User: The target is a UspA domain protein from Halobacteria: MYDRILLPTDGSAGTNPAVDQAVSLAEETGAELHALFVVEDIPYAPEMMDDQVEATLRTIGEEAIENIRSRAAEADVELVTEIRDGTPHRSILDYADDAGCDLIVMGTHGRSGLDRYLLGSVTERIVRTADVPVLTVRKTDDE

The starting binder is a nanobody, numbered sequentially along its chain: QVQLQESGGGLVQPGGSLRLSCAASGTIFDSLIMGWYRQAPGKERELVASILINGYTKYAESVEGRFTISRDNVKNTLYLQMNSLKPEDTAMYYCRDVETNSWGQGTQVTVSS

In silico complex, binder last:
Amino acid sequence: MYDRILLPTDGSAGTNPAVDQAVSLAEETGAELHALFVVEDIPYAPEMMDDQVEATLRTIGEEAIENIRSRAAEADVELVTEIRDGTPHRSILDYADDAGCDLIVMGTHGRSGLDRYLLGSVTERIVRTADVPVLTVRKTDDE
Amino acid sequence: QVQLQESGGGLVQPGGSLRLSCAASGTIFDSLIMGWYRQAPGKERELVASILINGYTKYAESVEGRFTISRDNVKNTLYLQMNSLKPEDTAMYYCRDVETNSWGQGTQVTVSS
Repeated sequence: MYDRILLPTDGSAGTNPAVDQAVSLAEETGAELHALFVVEDIPYAPEMMDDQVEATLRTIGEEAIENIRSRAAEADVELVTEIRDGTPHRSILDYADDAGCDLIVMGTHGRSGLDRYLLGSVTERIVRTADVPVLTVRKTDDE
Repeated sequence: QVQLQESGGGLVQPGGSLRLSCAASGTIFDSLIMGWYRQAPGKERELVASILINGYTKYAESVEGRFTISRDNVKNTLYLQMNSLKPEDTAMYYCRDVETNSWGQGTQVTVSS
């Protein structure tokens, strides 16, 4: 069974199948759920990034985490939350090591991928390099 | 990969208006950051306007007050409303999904007297 489940969030609002699955699994196993949002650096588009944009991205992450907190509270799941700046795949792996997570739950594609393609680039990287199991959750069409 | 297609460009007189559209295929409209860029002949491509998924917008100083960026997540479409057009706005206009670093093919805007 799992003791600490890592759920990296992509900042999306509303219903997210990976969130639903992670909360359900934590409820069933009694595991502690860890919600992580990574404020991604975008070095290839520096003209987009200033203090206001970065603050707005952080706010988006805080709202996504609050959604997860509400879902965890409804399920009586213990939740730990964190926001980190950095490279998504590295930040996710570093957090899993730092916090001792024994499972990572992620969607099969990022916010900008198509449902019919293979894993999104962050998820693919995590699946290839993680030292713990990775549960991938497919986003259904138009749910 | 995301696919982007711009439309709505054309020839217009100074002071006129155009509305550019960028149609996206797939699930692109959950991207955190999208934007419009333009490139005039002999110049580097420059940011015109950007919009975050929660509606926060940012504009280049040269277009602020005249251009409006918006997104329609139901239609998976990014828009640029361009009012009070000037000859200096003549350029090829590109939409970009900044999160995936994907670009459209561009649509030409020509403002001439």

Reply: Every structure and outcome here is a computed prediction, with no lab measurement behind it.

User: The first round makes G35P in the binder's CDR1, where glycine only grazes target M48. I claim the variant and the starting design bind about equally. True or false?

Reply: False; the variant is predicted to bind better and becomes the incumbent. Proline rests against target M48, probably filling space that glycine leaves empty. Elsewhere, binder R96 gains contact with target Y44, and binder E99 forms a hydrogen bond to target H89.

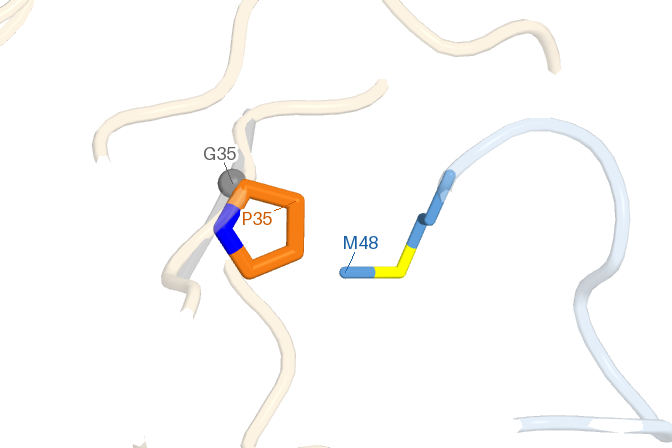
G35P beside target M48, with the old side chain gray, the new one orange and target residues blue. Here and below, any dashes link polar atoms that lie close in one sampled model; some don't hold up in repeat predictions, and the text doesn't count them.

User: Binder L32, in CDR1, lies against target F37 and L57. What does L32I do to binding?

Reply: Decline, by prediction. Isoleucine keeps target L57 but loses F37. The pose shifts, and binder T27 and I28 lose contacts with target H109, L118 and L119. Branching closer to the backbone may suit this hydrophobic spot less well than leucine's shape.

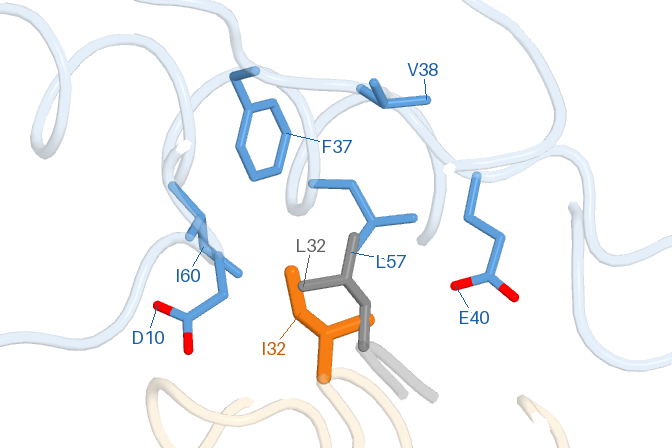
L32I among target D10, F37, V38, E40, L57 and I60.

User: Binder D97, in CDR3, only brushes target S121. Is D97S a gain, a loss or neutral for binding?

Reply: Neutral, as modelled, so the incumbent stays. Serine just skims target Y44. Binder L52 picks up target I60, while binder I28 loses target G120 and binder E99 loses its hydrogen bond to target H89. The aspartate's charge appears dispensable.

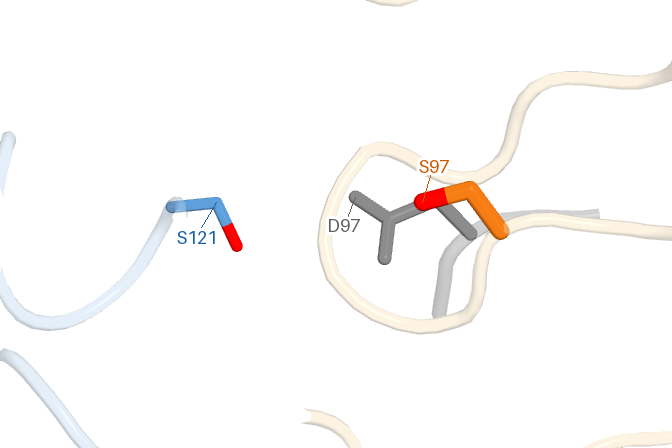
D97S near target S121.

User: At that same position, with its faint touch on target S121, I claim D97T binds about as well as the incumbent. True or false?

Reply: False; predicted binding is worse. Threonine makes no lasting target contact, the pose moves, and binder T27 and I28 lose contacts. Since serine is tolerated, threonine's branched shape is a likelier cause than the missing charge.

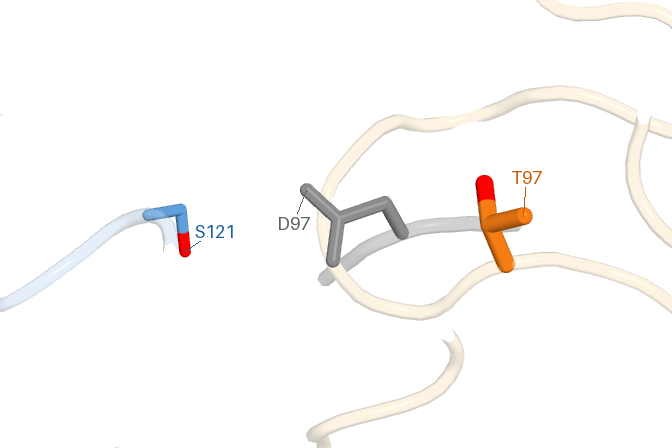
D97T near target S121.

User: Binder N54, in CDR2, leans on target I60. Give me a verdict on the effect of N54H.

Reply: Decline, in the predictions. Histidine still meets target I60, but the binder settles differently. It gains contacts with target E40, Y44 and A45, while CDR1 loses its touch on target H109 and hydrogen bonds to the backbone of target L119 and V122. Making room for the ring may pull CDR1 out of place.

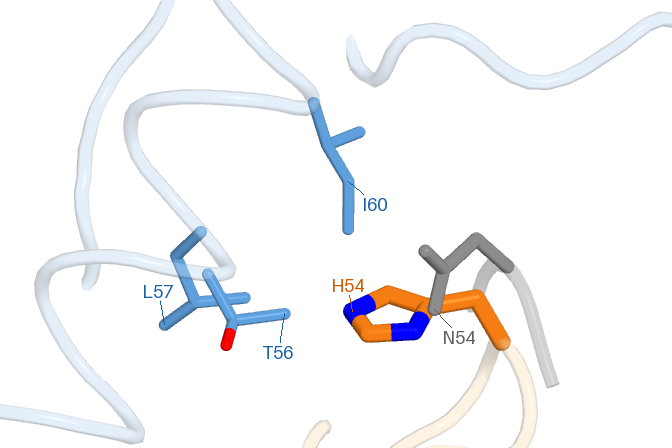
N54H beside target T56, L57 and I60.

User: Binder P35 sits against target M48. Would you label P35A a gain, a loss or neutral?

Reply: A predicted loss. Alanine hardly reaches target M48. Binder S50 now contacts that methionine, but CDR1 gives up contacts with target L119 and G120. Proline's ring probably supplies both a surface for packing and a backbone restraint that alanine lacks.

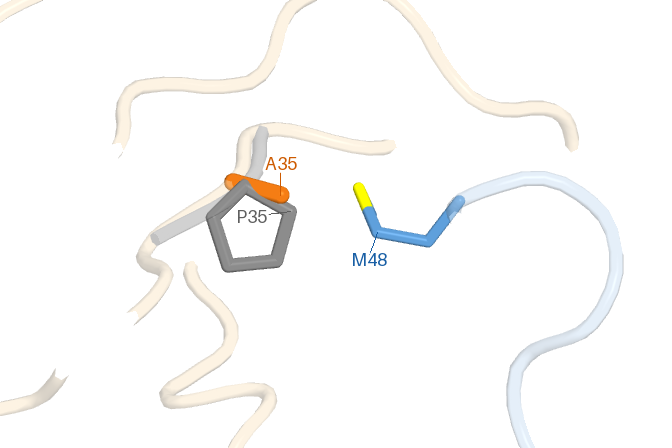
P35A beside target M48.

User: L32H replaces the binder leucine that touches target F37 and L57. The variant and the incumbent bind about equally: true or false?

Reply: False; the variant is predicted to bind far worse. It cannot be placed reliably on the target, so its contacts are unknown. A polar ring plausibly fits badly between hydrophobic neighbours, and the isoleucine result suggests that shape matters here too.

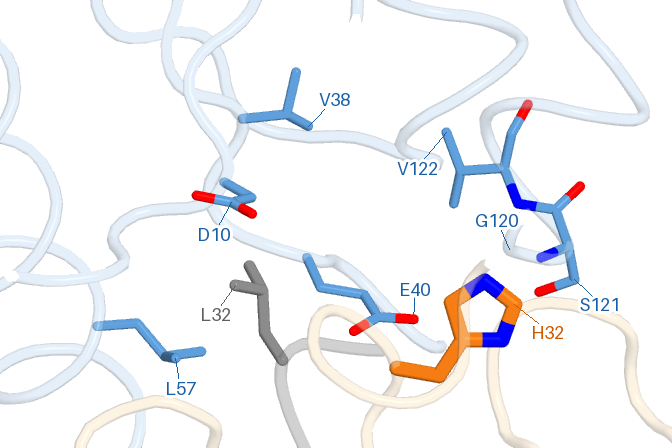
L32H laid onto the incumbent's pose, among target D10, V38, E40, L57, G120, S121 and V122.

User: N54D puts a charge on the binder position that meets target I60. What is the consequence?

Reply: Decline, as computed. Aspartate keeps that contact, but neighbouring binder I53 loses its own with target I60. A charge may be unwelcome beside this hydrophobic side chain. Taken with histidine, this suggests a preference for something compact and neutral.

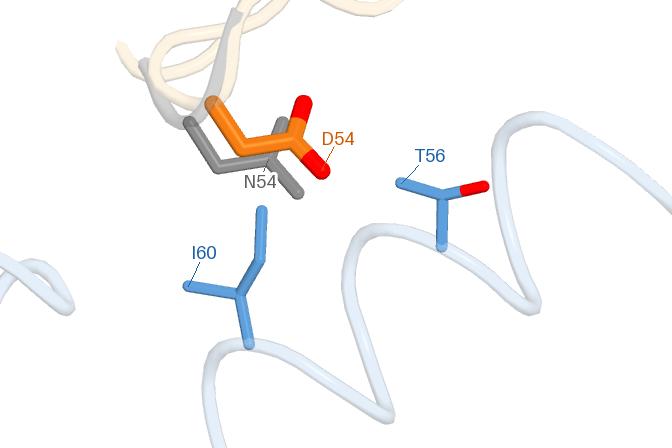
N54D beside target T56 and I60.

User: Binder S31, in CDR1, has no consistent contact with the target. Is S31K a gain, a loss or neutral?

Reply: A loss in predicted binding. Lysine finds no steady partner either. The binder repositions, gaining contacts with target I42, Y44 and A45 while losing others with H109, L118 and L119. The lysine's own contacts do not explain the shift.

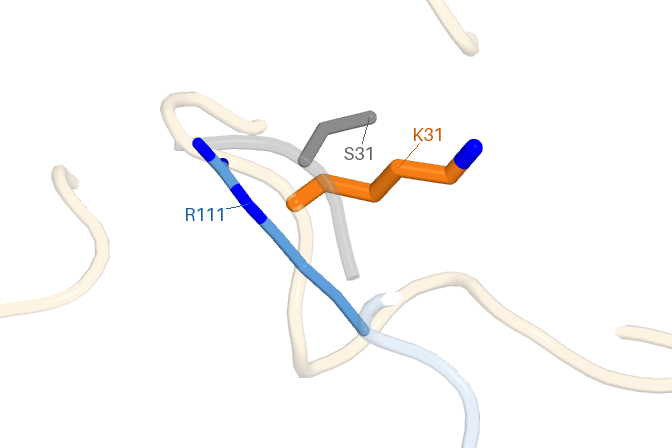
S31K near target R111.

User: Binder R96, in CDR3, touches target Y44 and forms a salt bridge with target E47. I claim R96W leaves binding about the same. True or false?

Reply: True; the two are predicted to bind about equally, and the incumbent keeps arginine. Tryptophan gives up the salt bridge but spreads across target Y44, A45 and M48, while binder I53 gains target S12. The added nonpolar contact may offset the lost charge pair.

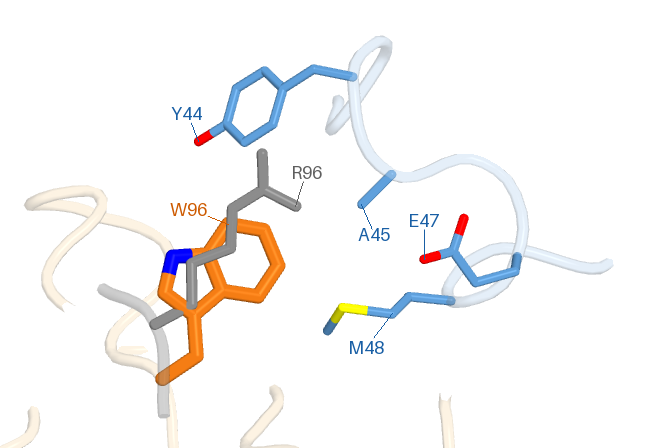
R96W among target Y44, A45, E47 and M48.

User: Binder N101, also in CDR3, rests on target Y44. Sum up N101W.

Reply: Decline, by prediction. Tryptophan covers target Y44 and A45, but target E47 loses both its packing with binder Y37 and its salt bridge with binder R96. The large ring seems to disturb more nearby than it adds.

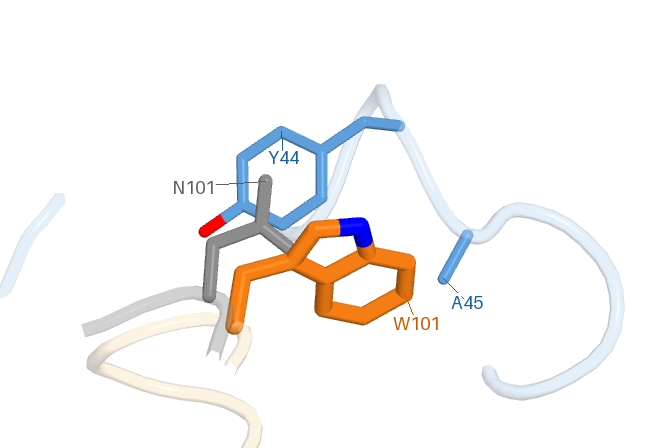
N101W beside target Y44 and A45.

User: Binder V98, in CDR3, nestles against target I42 and M48 and makes a backbone hydrogen bond to target Y44. Gain, loss or neutral for V98H?

Reply: A computed loss. Histidine touches target I42 and P43, without the M48 contact or the bond to Y44. New hydrogen bonds to target E40 and R125 appear elsewhere, but the packing and salt bridge at target E47 go again. A small hydrophobic side chain probably lets this loop sit closer.

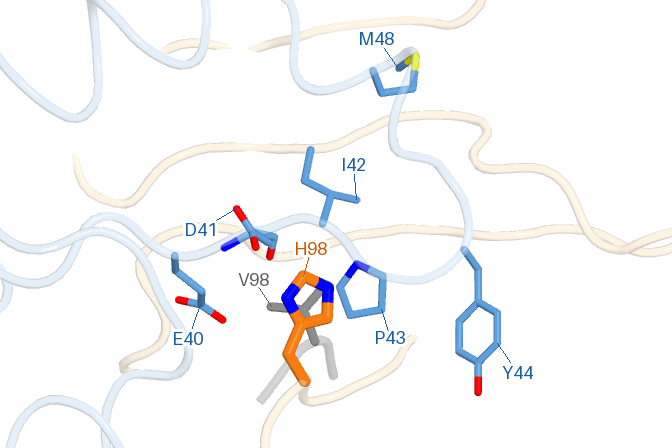
V98H among target E40, D41, I42, P43, Y44 and M48.

User: Binder E99, in CDR3, hydrogen bonds to target H89, touches target S121 and V122, and lies near the like charge of target E40. I claim E99Y binds about as well as the incumbent. True or false?

Reply: False; it is predicted to bind better, and E99Y joins G35P in the new incumbent. Tyrosine keeps the contacts with target H89, S121 and V122 and adds packing against E40 and P88. Binder L52 gains target I60, though binder D30 loses a hydrogen bond to target S121. The likely benefit is relief of charge repulsion by a side chain that offers more surface and can still hydrogen bond.

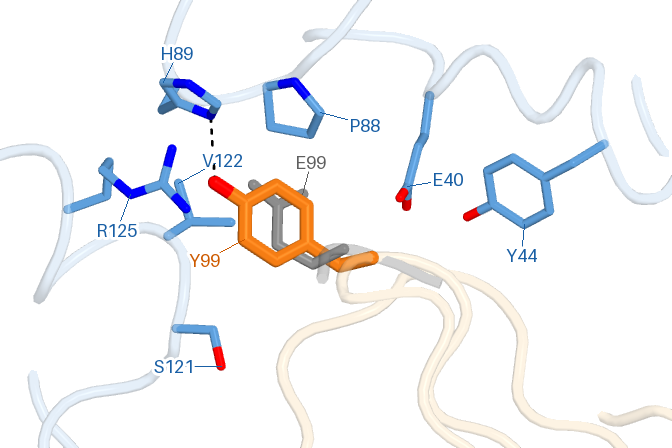
E99Y among target E40, Y44, P88, H89, S121, V122 and R125.

User: Binder T27, in CDR1, hydrogen bonds to the backbone of target L119 and S121. Which verdict describes T27D?

Reply: Decline, and the predicted drop is large. Aspartate holds no stable contact, and binder D30 also loses target G120 and its bonds to the backbone of target S121 and V122. New CDR3 contacts with target Y44 and A45 do not compensate. Threonine's hydroxyl probably anchors CDR1 to this target loop in a way a carboxylate cannot.

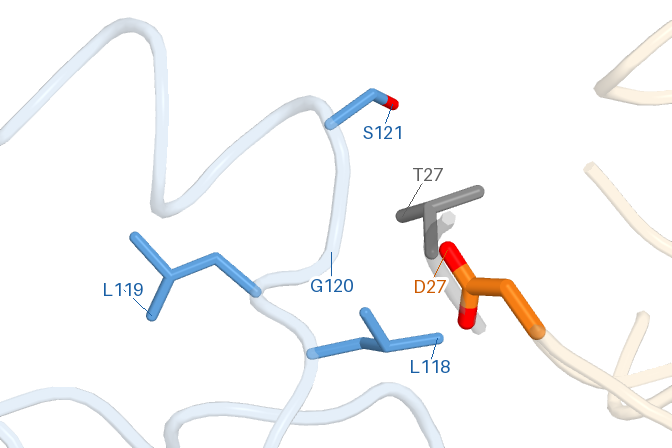
T27D beside target L118, L119, G120 and S121.

User: P35S changes the binder proline that presses on target M48. Gain, loss or neutral?

Reply: A large predicted loss. No dependable pose emerges, so there are no new contacts to read. Glycine, alanine and serine all fare worse than proline, which points to the ring, and a polar hydroxyl may be especially ill suited beside the methionine.

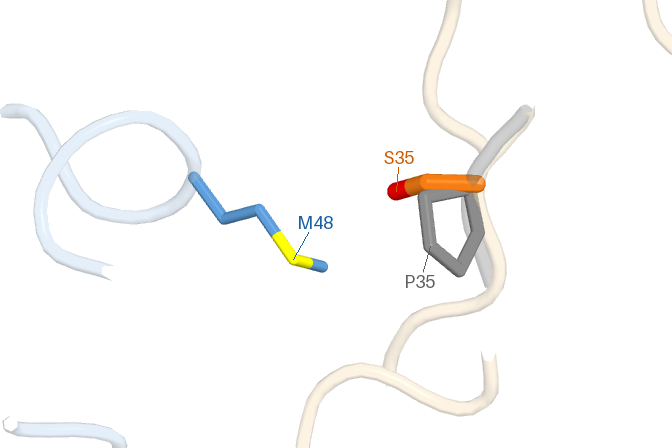
P35S laid onto the incumbent's pose, beside target M48.

User: N101D alters the binder asparagine lying against target Y44. A verdict on its effect?

Reply: Decline, a steep one as modelled. Aspartate still touches target Y44, and binder R96 gains a hydrogen bond to that residue's backbone. However, binder Y37 loses its packing with target E47, and CDR1 loses bonds to the backbone of target L119 and V122. Repulsion from this acidic stretch of the target is a possible cause. With the tryptophan result, it suggests that neither bulk nor negative charge suits this position.

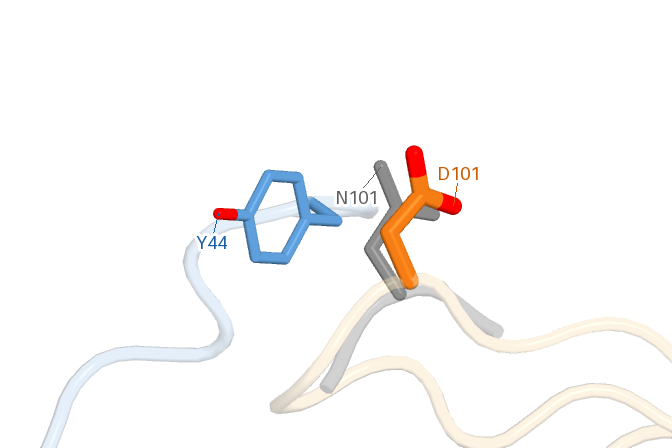
N101D beside target Y44.

User: Which design comes out best overall?

Reply: The one carrying G35P and E99Y. It is predicted to bind far better than the start, with moderate confidence in the modelled interface.

Its sequence is: QVQLQESGGGLVQPGGSLRLSCAASGTIFDSLIMPWYRQAPGKERELVASILINGYTKYAESVEGRFTISRDNVKNTLYLQMNSLKPEDTAMYYCRDVYTNSWGQGTQVTVSS

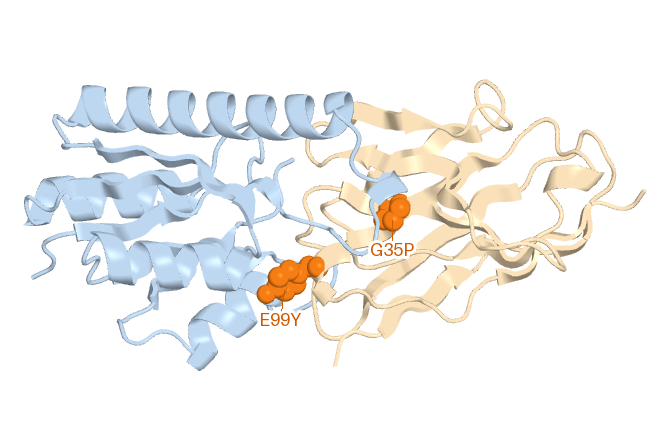
The whole final complex, with the target pale blue, the binder pale orange and the side chains that differ from the start as orange spheres.

User: What does this target want from a binder?

Reply: The predictions favor close nonpolar packing around target M48, supplied by binder I33, P35, Y37, L47 and V98, with proline preferred at 35 and compact valine at 98. Binder L32 suits target F37 and L57, while binder L52, I53 and a neutral N54 cover target I60.

They also favor keeping binder T27, I28 and D30 seated along target L118 to V122, since many weaker variants lose contacts there. At binder 99, beside target E40, they prefer an uncharged aromatic that can hydrogen bond to target H89. Binder K58 and R96 pair with target D50 and E47, though tryptophan serves about as well at 96.

On the binder, the predictions argue against negative charge at 27, 54, 99 and 101, histidine at 32, 54 and 98, and tryptophan at 101. They also disfavor branching near the backbone at 32 and 97 and lysine at 31, so even positions with little target contact need care.